The target was a bacterial WYL domain-containing protein.

Target sequence: MNPAICQAIRERRILAFTYDGHPRIVEPHCYGLTRTGKEAIRCYQTGGSGVRPDATPWHLMTVSKMIGLQILEDSFSTSRPGYKRGDEHMTTIFEQL

Starting nanobody, numbered sequentially along the chain: EVQLVESGGGLVQPGGSLRLSCAASDYTFRLGSMGWYRQAPGKGREFVAAIIGRKVTMYADSVKGRFTISRDNSKNTVYLQMNSLRAEDTAVYYCAANEPGRFYLEYWGQGTQVTVSS

Co-folded model of the target and the binder:
């Protein structure tokens, strides 16, 4: 469990990292453990690139696959439409909006 | 239509340096992301480095500490400074870009060859 990610969610900070070969700028919404015991972040992508031209901006991203994770000074104000607390894909939630 | 033009490739010895440039014909990409990808013979295209907005930079692990991406917004140009080059850096290097708010890499340059050989 990474306390800096928890703090970033509490402060609504923007995250930047590389994931699946693409740079990502995201708004983290929920941080926890999945059923397979992997740490993951439910996040809304606002910048960078991705694999699919029509992919939704919502992602469930595994923390161990994040390369060069940065917590930016920039922040966001509110959760994005479609966000629901108590992410059903997580068995334990460390922090959420 | 936006055109991306790479330059600066060439032949260099191991340990050497090259600086690649990618100029965009349309300044609408000044606030989006621009990045570098490379493809070695017989391999898939892989991410090298990107700059998003004015200052957020990201690198593949294989080049971190050796390559530096930068942007000159006045020229709508992105640079890749490649230091401490190795044989495994040999590839065609492509510049790619997307507009702000779009995540698919729609625009690609024709590529510039980088060869690292004794």
């Amino acid at each position: 469990m990474n306390p800096a990610i928890c703090q970033a969610i509490r402060e609504r900070r923007i995250l930047a990292f590389t994931y699946d070969g693409h740079p990502r700028i995201v708004e983290p919404h929920c941080y926890g453990l999945t059923r397979t015991g992997k740490e993951a972040i439910r996040c809304y992508q606002t910048g960078g690139s991705g694999v699919r031209p029509d992919a939704t901006p919502w992602h469930l991203m595994t923390v161990s696959k994040m390369i060069g994770l940065q917590i930016l000074e920039d922040s966001f104000s509110t959760s994005r439409p479609g966000y629901k607390r108590g992410d059903e894909h997580m068995t334990t939630i460390f922090e959420q909006l | 239509e936006v055109q991306l033009v790479e330059s600066g490739g060439g032949l260099v010895q191991p340990g050497g340096s090259l600086r690649l440039s990618c100029a965009a014909s349309d300044y609408t990409f000044r606030l989006g992301s621009m990045g570098w990808y490379r493809q070695a013979p017989g391999k898939g295209r892989e991410f090298v480095a990107a700059i998003i907005g004015r200052k957020v930079t990201m690198y593949a692990d294989s080049v971190k500490g050796r390559f530096t991406i930068s942007r000159d917004n006045s020229k709508n140009t992105v640079y890749l400074q490649m230091n401490s080059l190795r044989a495994e850096d040999t590839a065609v290097y492509y510049c790619a870009a997307n507009e702000p708010g779009r995540f698919y890499l729609e625009y690609w340059g024709q590529g510039t060859q980088v060869t690292v050989s004794s």

All structures and binding outcomes described here were predicted by computation, and none was measured.

The first step, N98H, replaced a CDR3 asparagine that formed a hydrogen bond to the backbone of target Gly48. Predicted affinity fell, and the starting sequence remained the working design. His98 only grazed target Gly47 and Gly48, and the nanobody shifted, with its Ile52 leaving target Pro23 and Gly48 and its Val56 moving from target Ile25 to Leu72. The bulkier ring probably could not reproduce the amide's bond to the backbone.

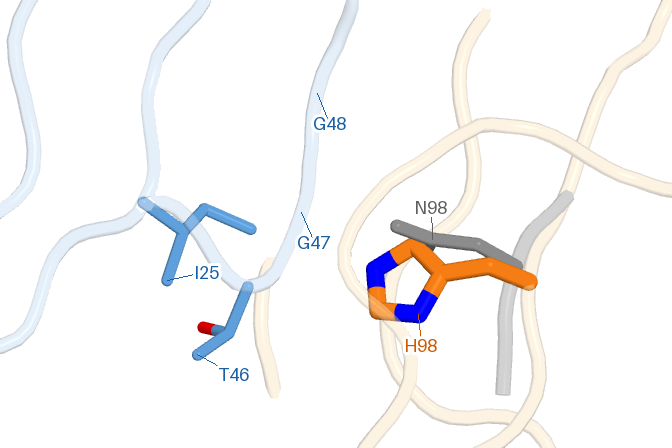
N98H beside target Ile25, Thr46, Gly47 and Gly48, with the old binder laid onto the new pose, the old side chain gray, the new one orange and target residues blue. In every panel, a dashed line is a polar contact in that particular model; the text goes by what most predictions agree on, which may be fewer bonds.

Y59F removed the hydroxyl from a CDR2 tyrosine that lightly brushed target Thr18. By the model, the variant was about as likely to bind as before, and it was not kept. Phe59 had no stable contact with the target, and the hydroxyl appeared to have contributed little.

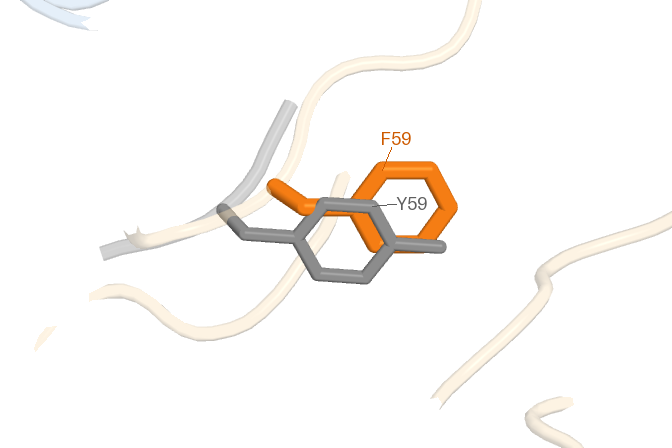
Y59F, with no target residue near enough to be drawn.

T57S trimmed a methyl group from a CDR2 residue whose backbone was hydrogen-bonded to target Gln70. Predicted affinity was essentially unchanged, so Thr57 stayed. Serine preserved the bond, as might be expected of a main-chain interaction, although binder Met58 lost touch with target Ile25.

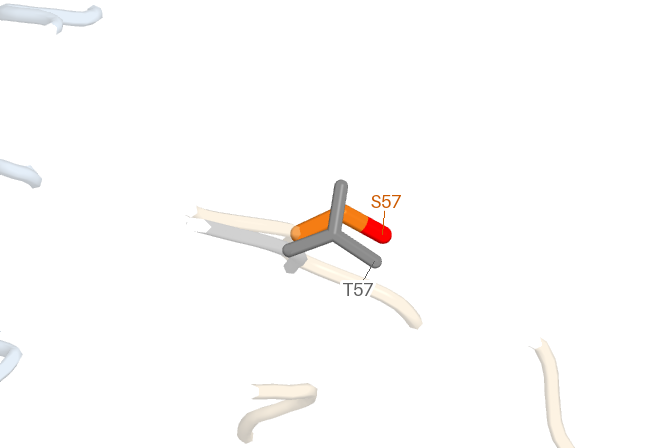
T57S, with no target residue within drawing range.

F103L replaced a CDR3 phenylalanine that lay against target Gln45, Thr46, Gly47 and Ser49 and paired its backbone with that of Gly50. Predicted affinity rose sharply, and the variant became the working design. Leu103 kept the contacts from Gln45 to Gly47, exchanged Ser49 for Val51, and formed backbone hydrogen bonds with both Gly50 and Val51. Elsewhere, binder Val56 lost contact with target Ile25. The smaller aliphatic side chain may have let CDR3 settle against this glycine-rich stretch and extend the backbone pairing.

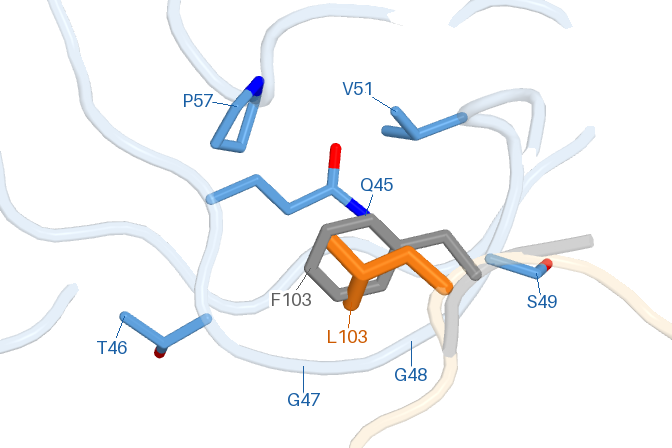
F103L among target Gln45, Thr46, Gly47, Gly48, Ser49, Val51 and Pro57.

In CDR1, G32Y put an aromatic ring in place of a glycine that had no lasting target contact. The result was an equivalent predicted binder, and Gly32 was retained. Tyr32 merely skimmed target Gly47, presumably burying too little surface to matter.

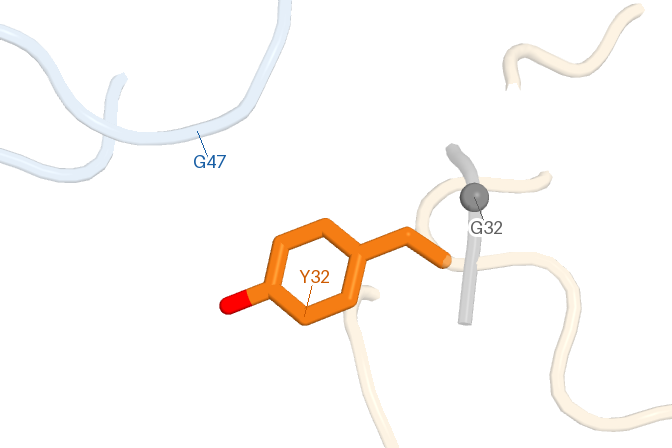
G32Y near target Gly47.

M58L altered a CDR2 methionine that rested on target Ala16, Phe17, Pro23 and Ile25. This variant was a better predicted binder and was carried forward. Leu58 stayed against Ala16, Phe17 and Pro23 without reaching Ile25. Because the gain came without wider contact, it may have reflected a snugger fit on these nonpolar strand residues, or the lower cost of immobilizing a less flexible side chain.

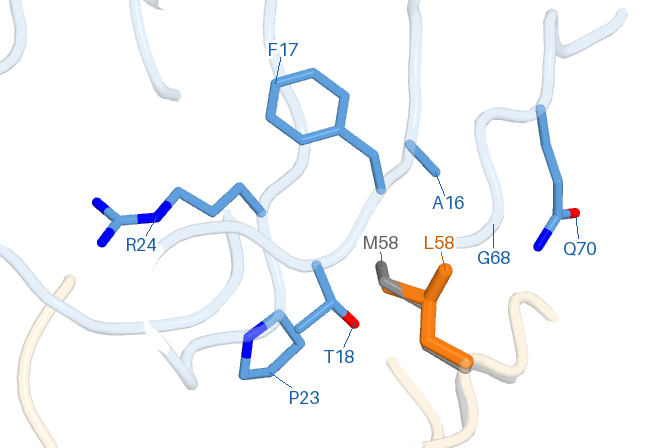
M58L with target Ala16, Phe17, Thr18, Pro23, Arg24, Gly68 and Gln70.

The next step, Y104F, concerned a CDR3 tyrosine that leaned on target Pro53. Predicted affinity held level, and the working design kept Tyr104. Phenylalanine met the same proline, which suggested that the ring supplied this contact with little help from the hydroxyl.

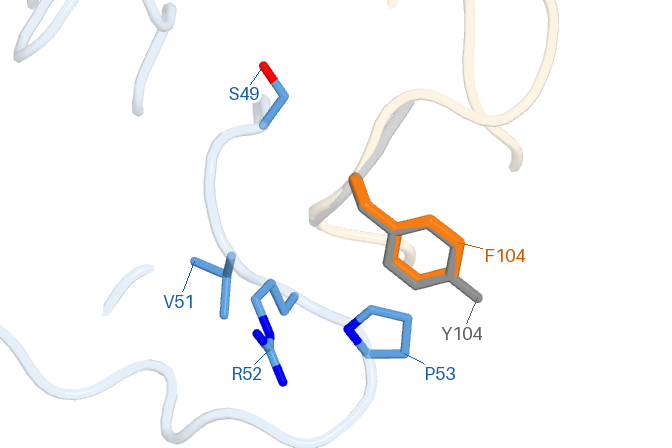
Y104F beside target Ser49, Val51, Arg52 and Pro53.

A50F enlarged a CDR2 alanine that sat against target Pro23. By the model, the variant was far less likely to bind, and it was discarded. Phe50 still touched Pro23 and also reached target Gly48, so the contacts alone did not explain the loss. One possibility was that a ring crowded a space suited to a methyl group.

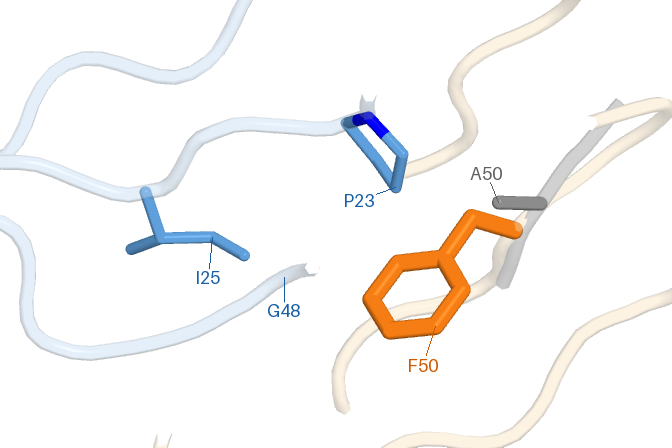
A50F with target Pro23, Ile25 and Gly48.

L58Q introduced an amide where binder Leu58 met target Ala16, Phe17 and Pro23. Predicted affinity fell steeply, and leucine was kept. Gln58 still contacted Phe17 and Pro23 and made hydrogen bonds to target Thr18 and to the backbones of Thr18 and Gly68, but it lost Ala16. Binder Ile52 gained target Gly48, while binder Leu103 lost target Thr46. The new bonds probably failed to repay the cost of stripping water from an amide on a largely nonpolar patch.

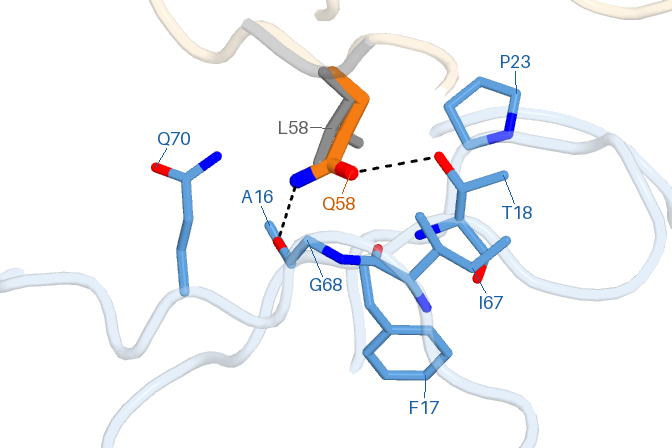
L58Q among target Ala16, Phe17, Thr18, Pro23, Ile67, Gly68 and Gln70.

R102N removed the charge of a CDR3 arginine that made only glancing contact with target Gly48. The variant was neither a better nor a poorer predicted binder and was not adopted. Asn102 touched Gly48 just as faintly, implying that the charge mattered little.

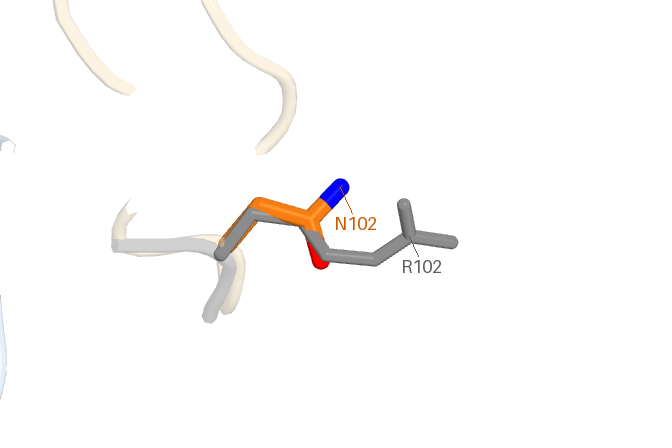
R102N, with no target residue close enough to appear.

L58T placed a short, hydroxyl-bearing side chain where the binder's leucine covered target Ala16, Phe17 and Pro23. It gave a much poorer predicted binder, and Leu58 again stayed. Thr58 reached only Phe17, and, as with glutamine, binder Ile52 picked up target Gly48 while binder Leu103 parted from target Thr46. Taken together, the variants at position 58 suggested a need for both nonpolar character and enough length to span the patch.

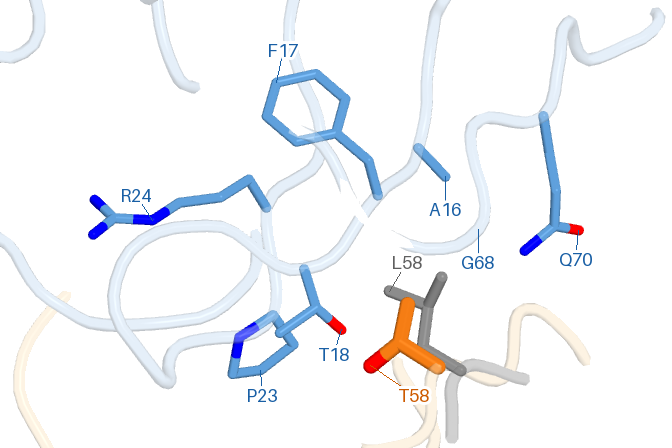
L58T with target Ala16, Phe17, Thr18, Pro23, Arg24, Gly68 and Gln70.

R102K exchanged the binder arginine at the fringe of target Gly48 for another positive residue. Predicted affinity scarcely moved, leaving Arg102 in place. Lysine made the same marginal contact, consistent with a side chain that played little part in the interface.

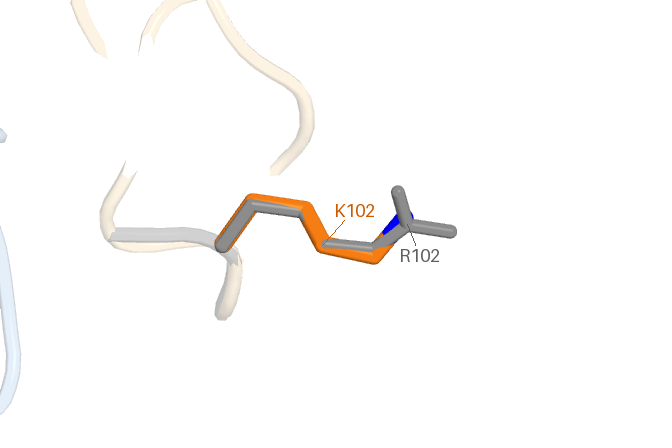
R102K, with no target residue near enough to show.

V56W enlarged a CDR2 valine that, in the working design, touched target Ile25 and Leu72. The model rated the variant less likely to bind, and it was set aside. Trp56 kept both contacts, added target Ile14 and Asp74, and formed a hydrogen bond to Asp74, which also gained a salt bridge with binder Lys55. Binder Ile52 reached target Gly47 and Gly48. However, the backbone bond from binder Thr57 to target Gln70 disappeared, as did the contacts of binder Phe47 with target Gly21 and binder Leu103 with target Thr46. Accommodating the indole apparently cost more across the interface than it gained locally.

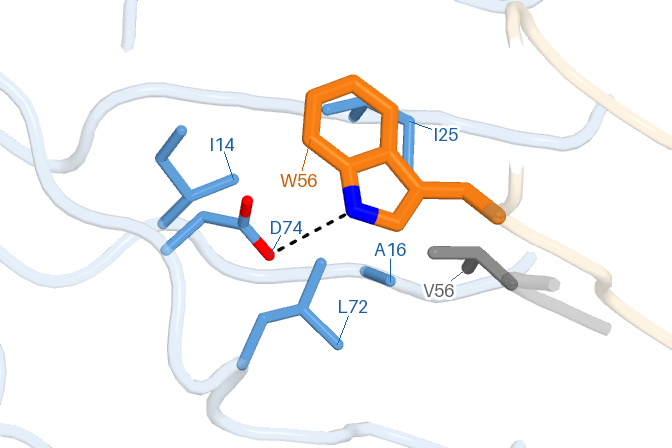
V56W among target Ile14, Ala16, Ile25, Leu72 and Asp74.

M34I changed a CDR1 methionine that had no persistent contact with the target. Predicted affinity rose, and the replacement entered the working design. Ile34 made no such contact either, so the interface offered no direct explanation. The β-branched side chain may have altered the nanobody's internal packing and steadied its loops.

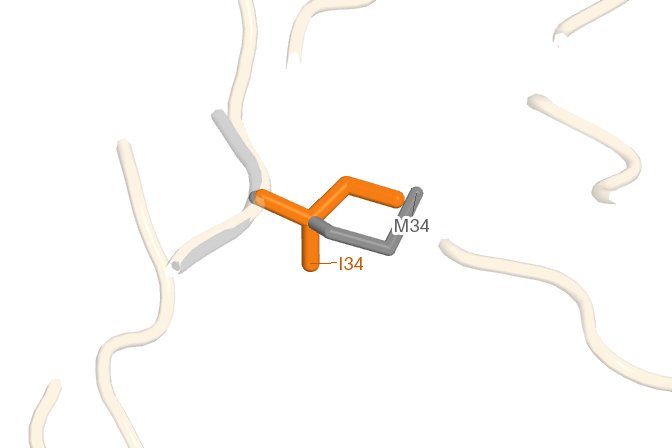
M34I, with no target residue within drawing range.

S33M lengthened the neighboring CDR1 serine, which just brushed target Gly48. By the model, binding was about equally likely, and Ser33 was retained. Met33 lay against target Pro23 and Gly48, and binder Tyr37 gained a hydrogen bond to target Ser49. The cost of ordering a flexible methionine may have offset these additions.

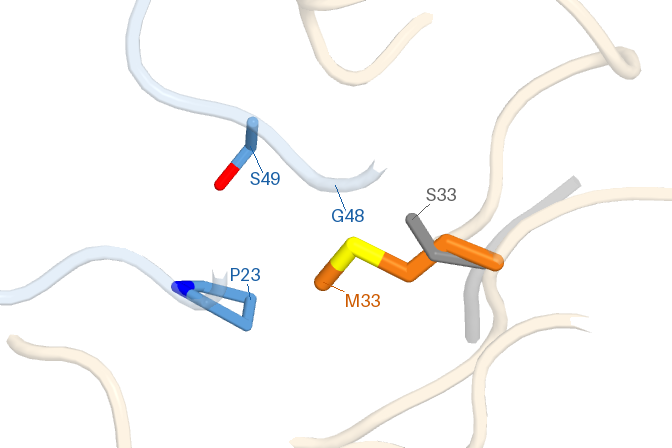
S33M beside target Pro23, Gly48 and Ser49.

I52L moved the branch point of a CDR2 side chain that contacted target Pro23, Ile25 and Gly48. The variant was a comparable predicted binder and was not taken forward. Leu52 kept those partners and added target Arg24, while binder Phe47 lost target Gly21 and binder Val56 lost target Ile25. The gain and losses plausibly cancelled.

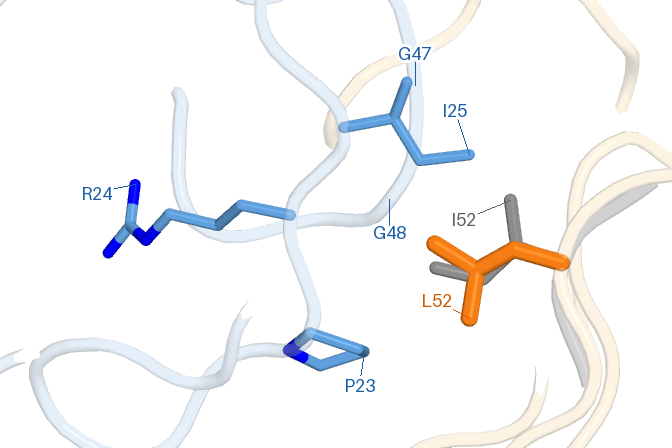
I52L with target Pro23, Arg24, Ile25, Gly47 and Gly48.

The best design overall carried M34I+M58L+F103L. It was a far better predicted binder than the starting nanobody, and its interface was modelled with confidence.

Final sequence: EVQLVESGGGLVQPGGSLRLSCAASDYTFRLGSIGWYRQAPGKGREFVAAIIGRKVTLYADSVKGRFTISRDNSKNTVYLQMNSLRAEDTAVYYCAANEPGRLYLEYWGQGTQVTVSS

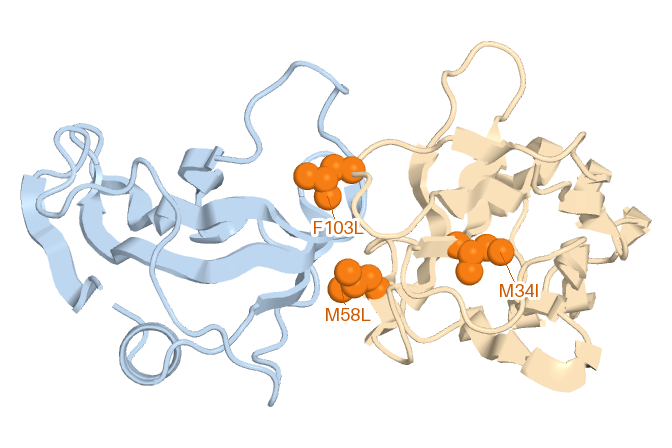
The whole final complex, with the target pale blue, the binder pale orange and the side chains of M34I+M58L+F103L as orange spheres.

The predictions favored a binder that engaged two adjoining parts of the target. Along the stretch from target Gln45 to Pro53, they preferred leucine to phenylalanine at binder position 103, with its backbone paired to target Gly50 and Val51. Binder Asn98 bonded to the backbone of target Gly48, either aromatic ring tried at position 104 served against target Pro53, and binder Leu105 met target Ser49. On the strands around target Ala16, Phe17, Pro23 and Ile25, they favored nonpolar binder side chains of small to moderate size: leucine at 58, alanine at 50, valine at 56, and isoleucine or leucine at 52. Binder Phe47 and the backbone bond from binder Thr57 to target Gln70 flanked this patch. Away from the contacts, isoleucine was preferred to methionine at binder position 34.

The predictions disfavored polar residues at binder position 58, large aromatic rings at 50 and 56, and histidine at 98, and were indifferent to the replacements tried at 32, 33, 57, 59 and 102. Additional contacts did not reliably raise predicted affinity, which gained most from a well-fitting aliphatic side chain accompanied by more extensive backbone pairing.